Recognition of EsaB by a nanobody

The target is EsaB, a type VII secretion protein from Staphylococcus pettenkoferi.

Target sequence: MINHKKVSIDFTNYGHDIYDLVIPLSITLKKLISLVIEDLELTIYILPNKAEILGKNILINENEYLSDTQIANGDIIKFI

The site combines a strand with a neighbouring helix that bears both hydrophobic and acidic side chains. The binder is a 116-residue nanobody, numbered sequentially rather than by an antibody convention.

Starting binder: EVQLVESGGGLVQAGGSLRLSCAASGSISPDDAMGWYRQAPGKQRVVVASIRVLIFRIYSNSVKGRFTISRDNAKNTVYLQMNSLKPEDTAVYYCWLLNPSKNRYWGQGTQVTVSS

Here is the predicted structure of the unmutated complex.
């Protein structure tokens, strides 16, 4: 069974907004980034390859599966 | 070739609800992403929501907690349930589809007008 989380993603370092997502955890951060950019038609000149879970001092690199992280419902995931 | 037909727009009082529908036909796949844009008078088109077949949904912050996107794969139809409507939600709403080959299609739009 695929588990999912309700999170916010913060693209403000890349000139975009904060978005609310319902995401599966069985994907990598890199895959998540590509799907968000594609679905929202975001213009990004340099792709993010890291994110921080705000308030938890946790970094997530692009090749990590989200299921291997401490992501929880309500987390804000900020791309650095 | 994909064709998208929106319906369900109209005039509604603030605080009210509307449900938009978008029926897709032609070369449709369960792997297609679908979603909604909106365009208010004098403003740029913005994404409102998207959905993929797996539980993967994206919402703009401006509609947080008020709008819900859903999809009926048997009918090739995507829905946008809009609750707690505000005058700021007044816009033409466009359904869109993105296939795995990265071709994007959209319909002619449906007007939503929210009165005070």
């Amino acid at each position: 069974m695929i588990n999912h989380k309700k999170v916010s993603i913060d693209f403000t370092n890349y000139g975009h907004d904060i978005y609310d997502l319902v995401i599966p955890l069985s994907i990598t951060l890199k895959k998540l980034i590509s799907l968000v950019i594609e679905d929202l038609e975001l213009t990004i000149y340099i792709l993010p390859n890291k994110a921080e879970i705000l308030g938890k001092n946790i970094l997530i690199n692009e090749n990590e599966y989200l299921s291997d992280t401490q992501i929880a419902n309500g987390d804000i995931i900020k791309f650095i | 070739e994909v064709q998208l037909v929106e319906s369900g727009g109209g005039l509604v009082q603030a605080g009210g609800s509307l449900r938009l529908s978008c029926a897709a036909s032609g070369s449709i796949s369960p792997d297609d992403a679908m979603g909604w844009y909106r365009q208010a008078p004098g403003k740029q088109r913005v994404v409102v929501a998207s959905i993929r077949v797996l539980i993967f949904r994206i919402y703009s912050n401006s509609v947080k907690g008020r709008f819900t996107i859903s999809r009926d794969n048997a009918k090739n139809t995507v829905y946008l349930q809009m609750n707690s409507l505000k005058p700021e939600d007044t816009a033409v709403y466009y359904c869109w589809l993105l296939n795995p080959s990265k071709n994007r299609y959209w319909g002619q739009g449906t007007q939503v007008t929210v009165s005070s």

All structures and shifts in binding described here are predictions, not measurements. Each mutant is made from, and compared with, the reference, meaning the best design so far. All changes are in the binder.

1. The change p.Tyr59Arg affects a CDR2 residue whose backbone hydrogen-bonds to that of target Asp20. Predicted binding is reduced. Arg59 keeps the bond, and both it and binder Lys64 form salt bridges with Asp20, so the contacts leave the decline unexplained.

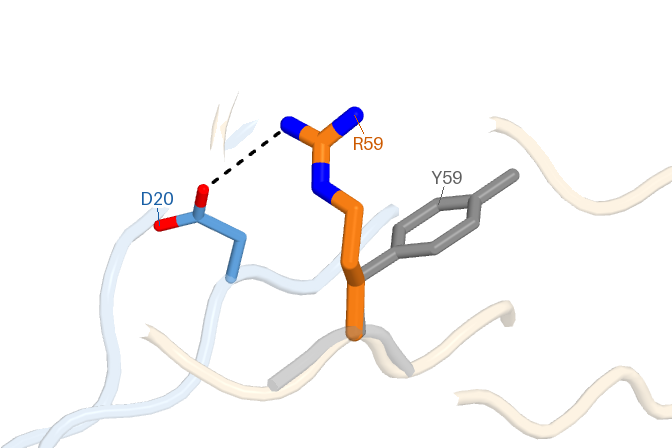
The p.Tyr59Arg change beside target Asp20, with the old side chain gray, the new one orange and target residues blue. Throughout, dashed lines are the polar contacts of just the one model drawn; the text follows the consensus of the predictions, so the two can differ.

2. This mutant combines p.Tyr59Phe with p.Arg104Phe. Tyr59 pairs with target Asp20, while Arg104 in CDR3 forms a salt bridge with target Glu41 and bonds to the backbone of Glu38. The mutant is far inferior by the score, and no reliable complex emerges. Phenylalanine offers neither arginine's charge nor its side-chain hydrogen bonds, a plausible cause, although either change could contribute.

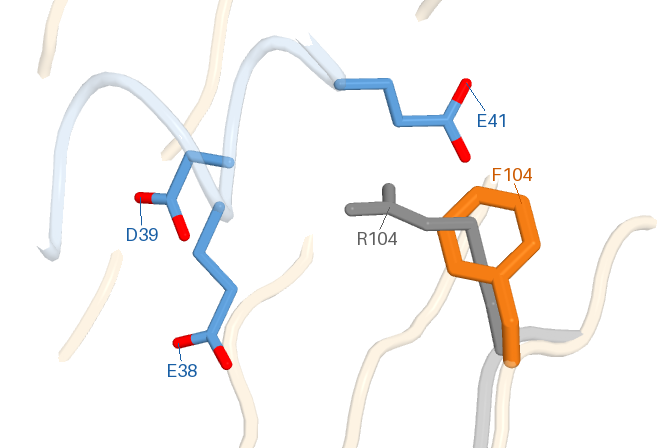
The p.Arg104Phe change, laid onto the reference pose, near target Glu38, Asp39 and Glu41.

3. In CDR3, p.Leu98Lys replaces a leucine resting against target Glu38. The result is inferior by the score. Lys98 gains a salt bridge with Glu38, but binder Ser50 and Trp96 lose contact with target Asp39. The new charge pair may cost more in nearby packing than it returns.

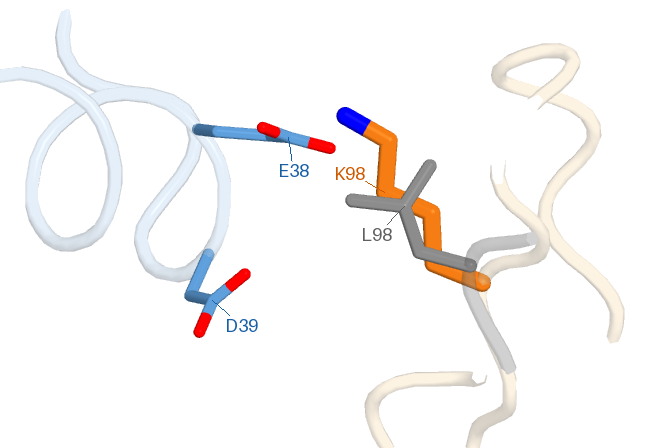
The p.Leu98Lys change beside target Glu38 and Asp39.

4. The CDR2 residue altered by p.Arg57Gln lies against target Val22 and shares a backbone hydrogen bond with it. Predicted binding is improved, and this mutant becomes the reference. Gln57 keeps the bond without the packing, while binder Phe56 now reaches target Val36. A shorter, neutral side chain perhaps lets the loop settle against the helix.

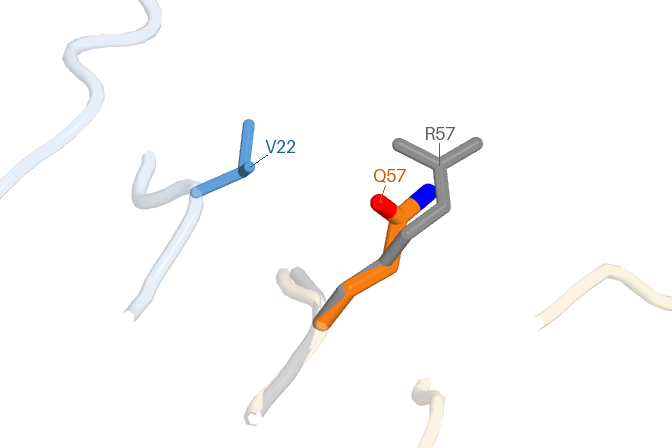
The p.Arg57Gln change beside target Val22.

5. Here p.Tyr59Arg is paired with p.Arg104Thr. Tyr59 bonds to the backbone of target Asp20; Arg104 engages target Glu41 and the backbone of Glu38 and Asp39. Predicted binding is greatly reduced, and the binder's placement is uncertain. Since p.Tyr59Arg alone did less harm to the starting design, suspicion falls on threonine, which is short and uncharged.

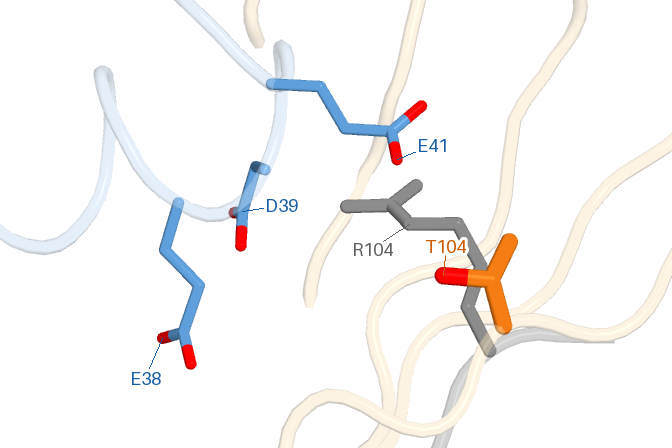
The p.Arg104Thr change, laid onto the reference pose, near target Glu38, Asp39 and Glu41.

6. The change p.Leu98Lys, now alongside Gln57, again replaces the leucine touching target Glu38. By the score, the mutant is inferior. Lys98 bonds to the Glu38 backbone, but binder Tyr37 and Arg45 release target Glu41, and Trp96 leaves target Asp39. In both backgrounds, lysine appears to unsettle its neighbours.

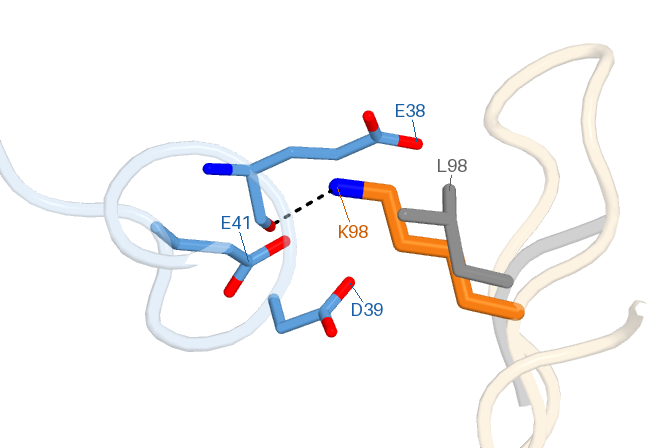
The p.Leu98Lys change with target Glu38, Asp39 and Glu41.

7. Two CDR2 changes come together, p.Ile55Val and p.Gln57Ala, at residues that make backbone-mediated hydrogen bonds with target His4 and Val22, respectively. The pair reduces predicted binding. Val55 rests against His4 and Ala57 keeps the Val22 bond, but binder Phe56 loses target Val36. The loop may sit less well, though neither change can be singled out.

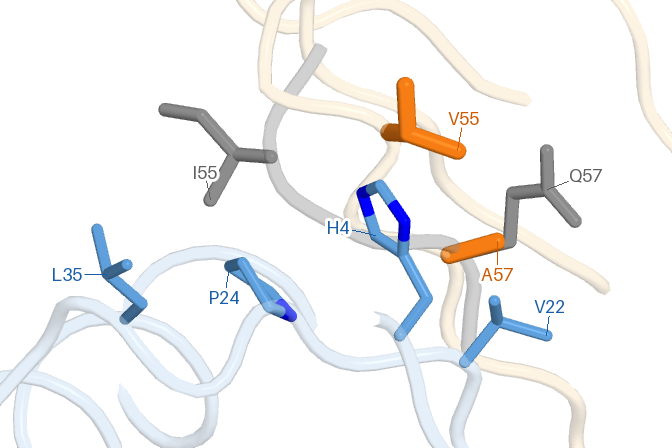
The p.Ile55Val and p.Gln57Ala changes among target His4, Val22, Pro24 and Leu35.

8. In CDR3, p.Lys102Asn and p.Arg104Tyr replace the salt-bridge partners of target Glu38 and Glu41, respectively. This mutant is markedly inferior by the score and yields no trustworthy binding geometry. Removing both positive charges probably leaves the acidic end of the helix poorly complemented.

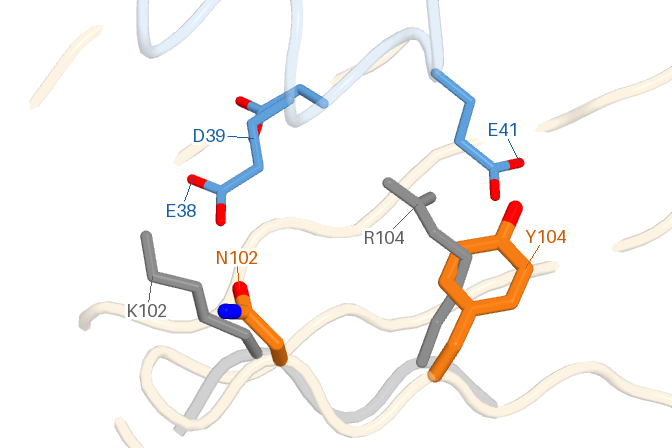
The p.Lys102Asn and p.Arg104Tyr changes, laid onto the reference pose, near target Glu38, Asp39 and Glu41.

9. The change p.Val53Arg concerns a CDR2 residue with no lasting target contact. Predicted binding is essentially unchanged, and the reference stays. Arg53 finds no partner either, which probably explains the tolerance, although binder Phe56 slips away from target Val36.

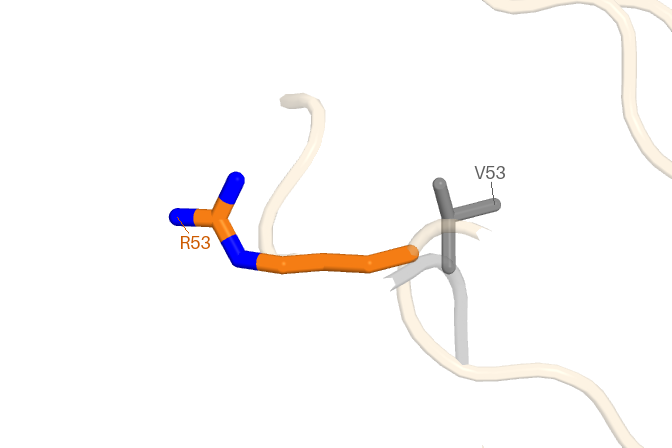
The p.Val53Arg change, with no target residue near enough to be drawn.

10. With p.Gln57Trp, a large ring replaces the glutamine whose backbone pairs with target Val22. Predicted binding falls sharply. Trp57 retains that bond and adds packing with target Met1, His4 and Val22. More contact is not necessarily a better fit: the ring may crowd the target's amino terminus.

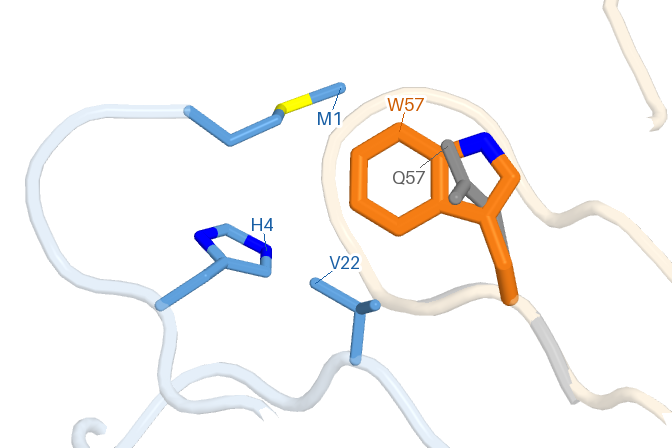
The p.Gln57Trp change with target Met1, His4 and Val22.

11. This mutant carries p.Gln57Phe and p.Lys102His. Gln57 bonds to the backbone of target Val22, and Lys102 forms a salt bridge with target Glu38. It is inferior by the score. Phe57 keeps the bond and leans on Val22, while His102 exchanges the salt bridge for a hydrogen bond and packing. Either the ring at 57 or the lost charge could be responsible.

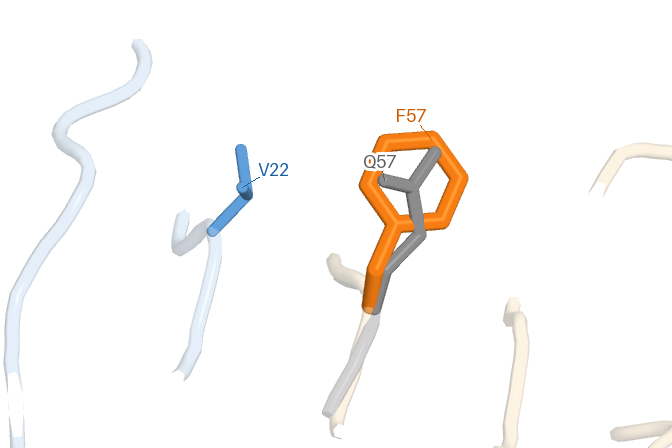
The p.Gln57Phe change beside target Val22.

12. The change p.Ile58Tyr affects a CDR2 side chain nestled among target Leu21, Val36 and Leu40. Predicted binding is much reduced. Tyr58 reaches target Tyr19 but loses Val36; binder Tyr59 loses its backbone bond to target Asp20, and Phe56 leaves target Leu32. The ring seems too bulky for this space, prying the strands apart.

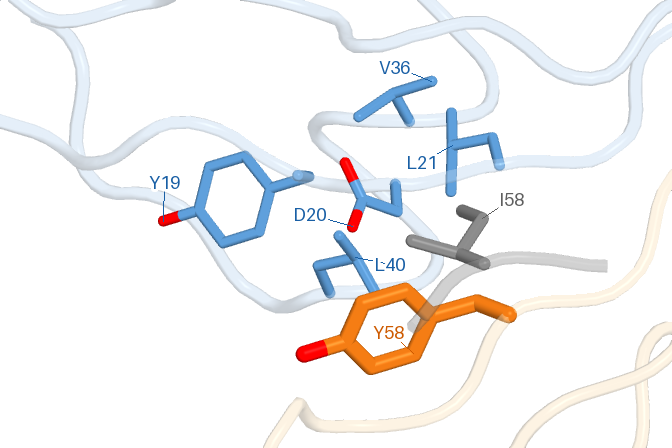
The p.Ile58Tyr change among target Tyr19, Asp20, Leu21, Val36 and Leu40.

13. In CDR2, p.Leu54Asp replaces a leucine that only grazes target His4. The mutant is superior by the score and becomes the reference, retaining Gln57. Asp54 has no persistent partner, so contacts do not explain the gain. Removing a poorly buried hydrophobic side chain may help.

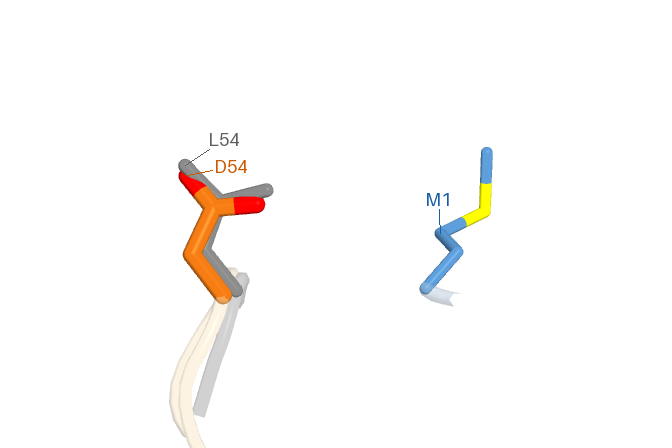
The p.Leu54Asp change near target Met1.

14. Adjacent residues are altered by p.Ile58Phe and p.Tyr59Gln. Ile58 contacts target Tyr19, Leu21, Val36 and Leu40, while Tyr59 bonds to the backbone of target Asp20. By the score, the result is far inferior. Phe58 misses Val36, and Gln59 merely brushes Asp20. The resemblance to mutant 12 suggests that a ring at 58 is disruptive, though Gln59 may contribute.

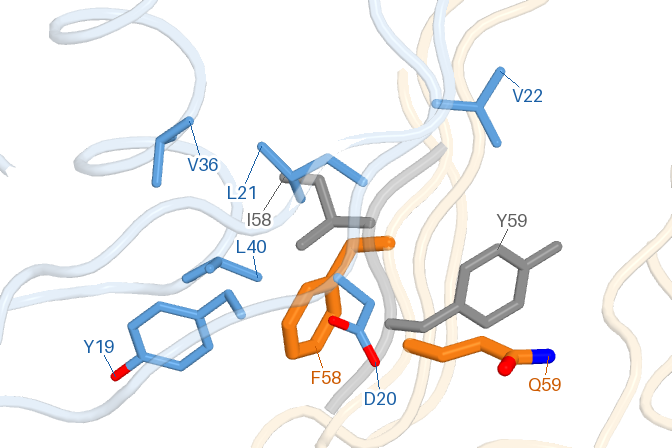
The p.Ile58Phe and p.Tyr59Gln changes among target Tyr19, Asp20, Leu21, Val36 and Leu40.

15. This mutant joins p.Ala33Asn in CDR1 to p.Arg52Asn in CDR2. Ala33 scarcely meets target Asp39, whereas Arg52 lies against target Leu35 and forms salt bridges with Glu38 and Asp39. Predicted binding is strongly reduced. Asn33 gains a hydrogen bond to Asp39, but Asn52 hardly reaches the helix, and binder Phe56 loses target Leu32 and Val36. The missing salt bridges are a likely cause, though the changes are not tested separately.

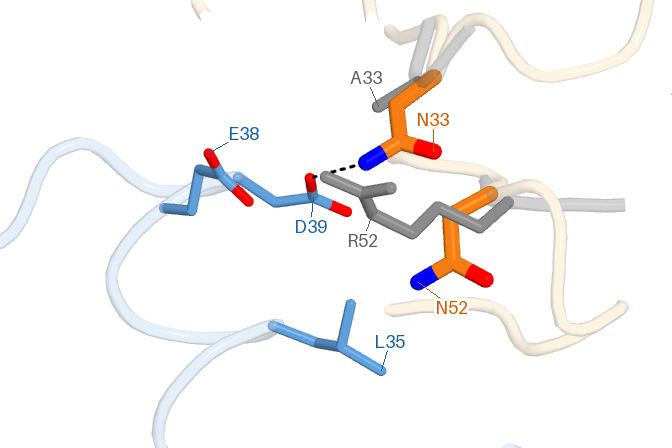
The p.Ala33Asn and p.Arg52Asn changes near target Leu35, Glu38 and Asp39.

16. The change p.Phe56Val shortens a CDR2 side chain that contacts target Ile23, Leu32, Leu35 and Val36. The mutant proves far inferior by the score. Val56 gives up these contacts and only skims target Val22. It is presumably too small to fill the hydrophobic space between strand and helix.

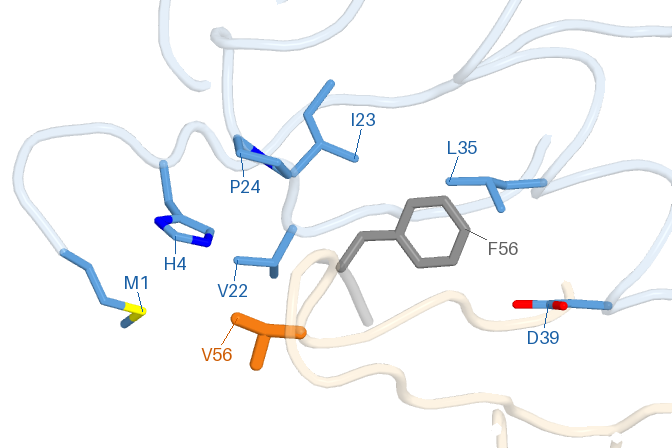
The p.Phe56Val change with target Val22, Ile23, Pro24 and Leu35.

17. In CDR2, p.Asp54Pro accompanies p.Ile55Thr. Asp54 has no stable contact, and Ile55 lightly touches target His4, Val22, Ile23, Pro24 and Leu35. Predicted binding is greatly improved, making this mutant the reference. Pro54 grazes Val22, Thr55 settles against His4 and Pro24, and binder Phe56 trades Ile23 for Pro24. Proline may stiffen the turn and threonine may fit more snugly, but their contributions cannot be separated.

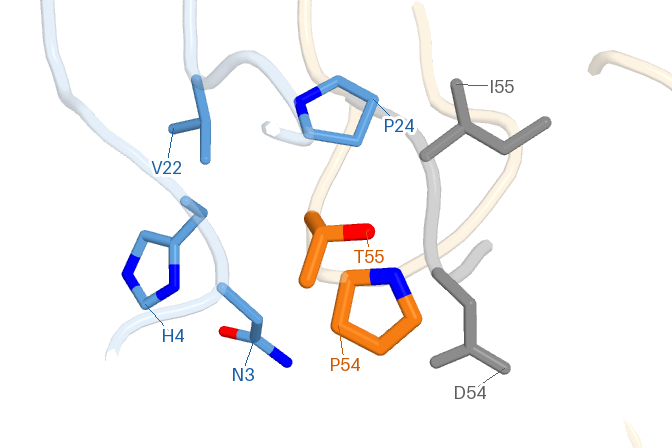
The p.Asp54Pro and p.Ile55Thr changes near target Asn3, His4, Val22 and Pro24, with the old binder laid onto the new pose.

Mutant 17 is the best design overall. It differs from the start by p.Leu54Pro, p.Ile55Thr and p.Arg57Gln, is far superior by the score, and has a confidently predicted interface.

Final binder: EVQLVESGGGLVQAGGSLRLSCAASGSISPDDAMGWYRQAPGKQRVVVASIRVPTFQIYSNSVKGRFTISRDNAKNTVYLQMNSLKPEDTAVYYCWLLNPSKNRYWGQGTQVTVSS

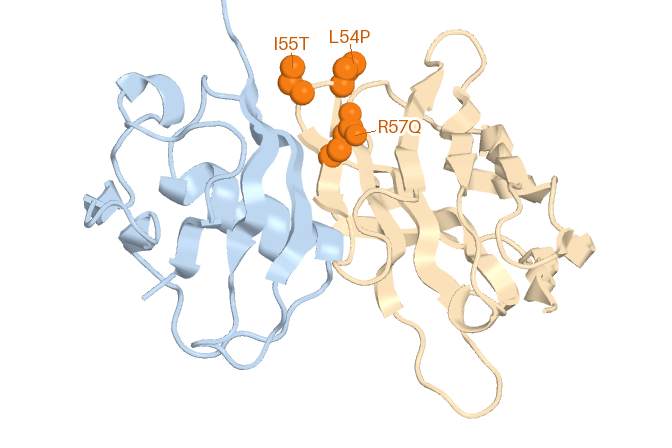
The final complex, with the target pale blue, the binder pale orange and side chains that differ from the start as orange spheres.

Against EsaB, the predictions favor a CDR2 that pairs with the target strand, through the backbones of binder residues 57 and 59 with target Val22 and Asp20. The hydrophobic surface calls for a large ring at binder position 56, against target Leu32, Leu35 and Val36, and a branched aliphatic side chain at 58, against Leu21, Val36 and Leu40. Glutamine is preferred at 57 and tyrosine at 59, with Pro54 and Thr55 together in the turn.

The acidic target residues Glu38, Asp39 and Glu41 appear to need long, positive partners, supplied by binder Arg52, Lys102 and Arg104, although none of these is changed alone. The predictions disfavor removing those charges, shrinking Phe56, placing rings at 57 or 58, and adding positive charge at 59 or 98, even where it makes a new salt bridge.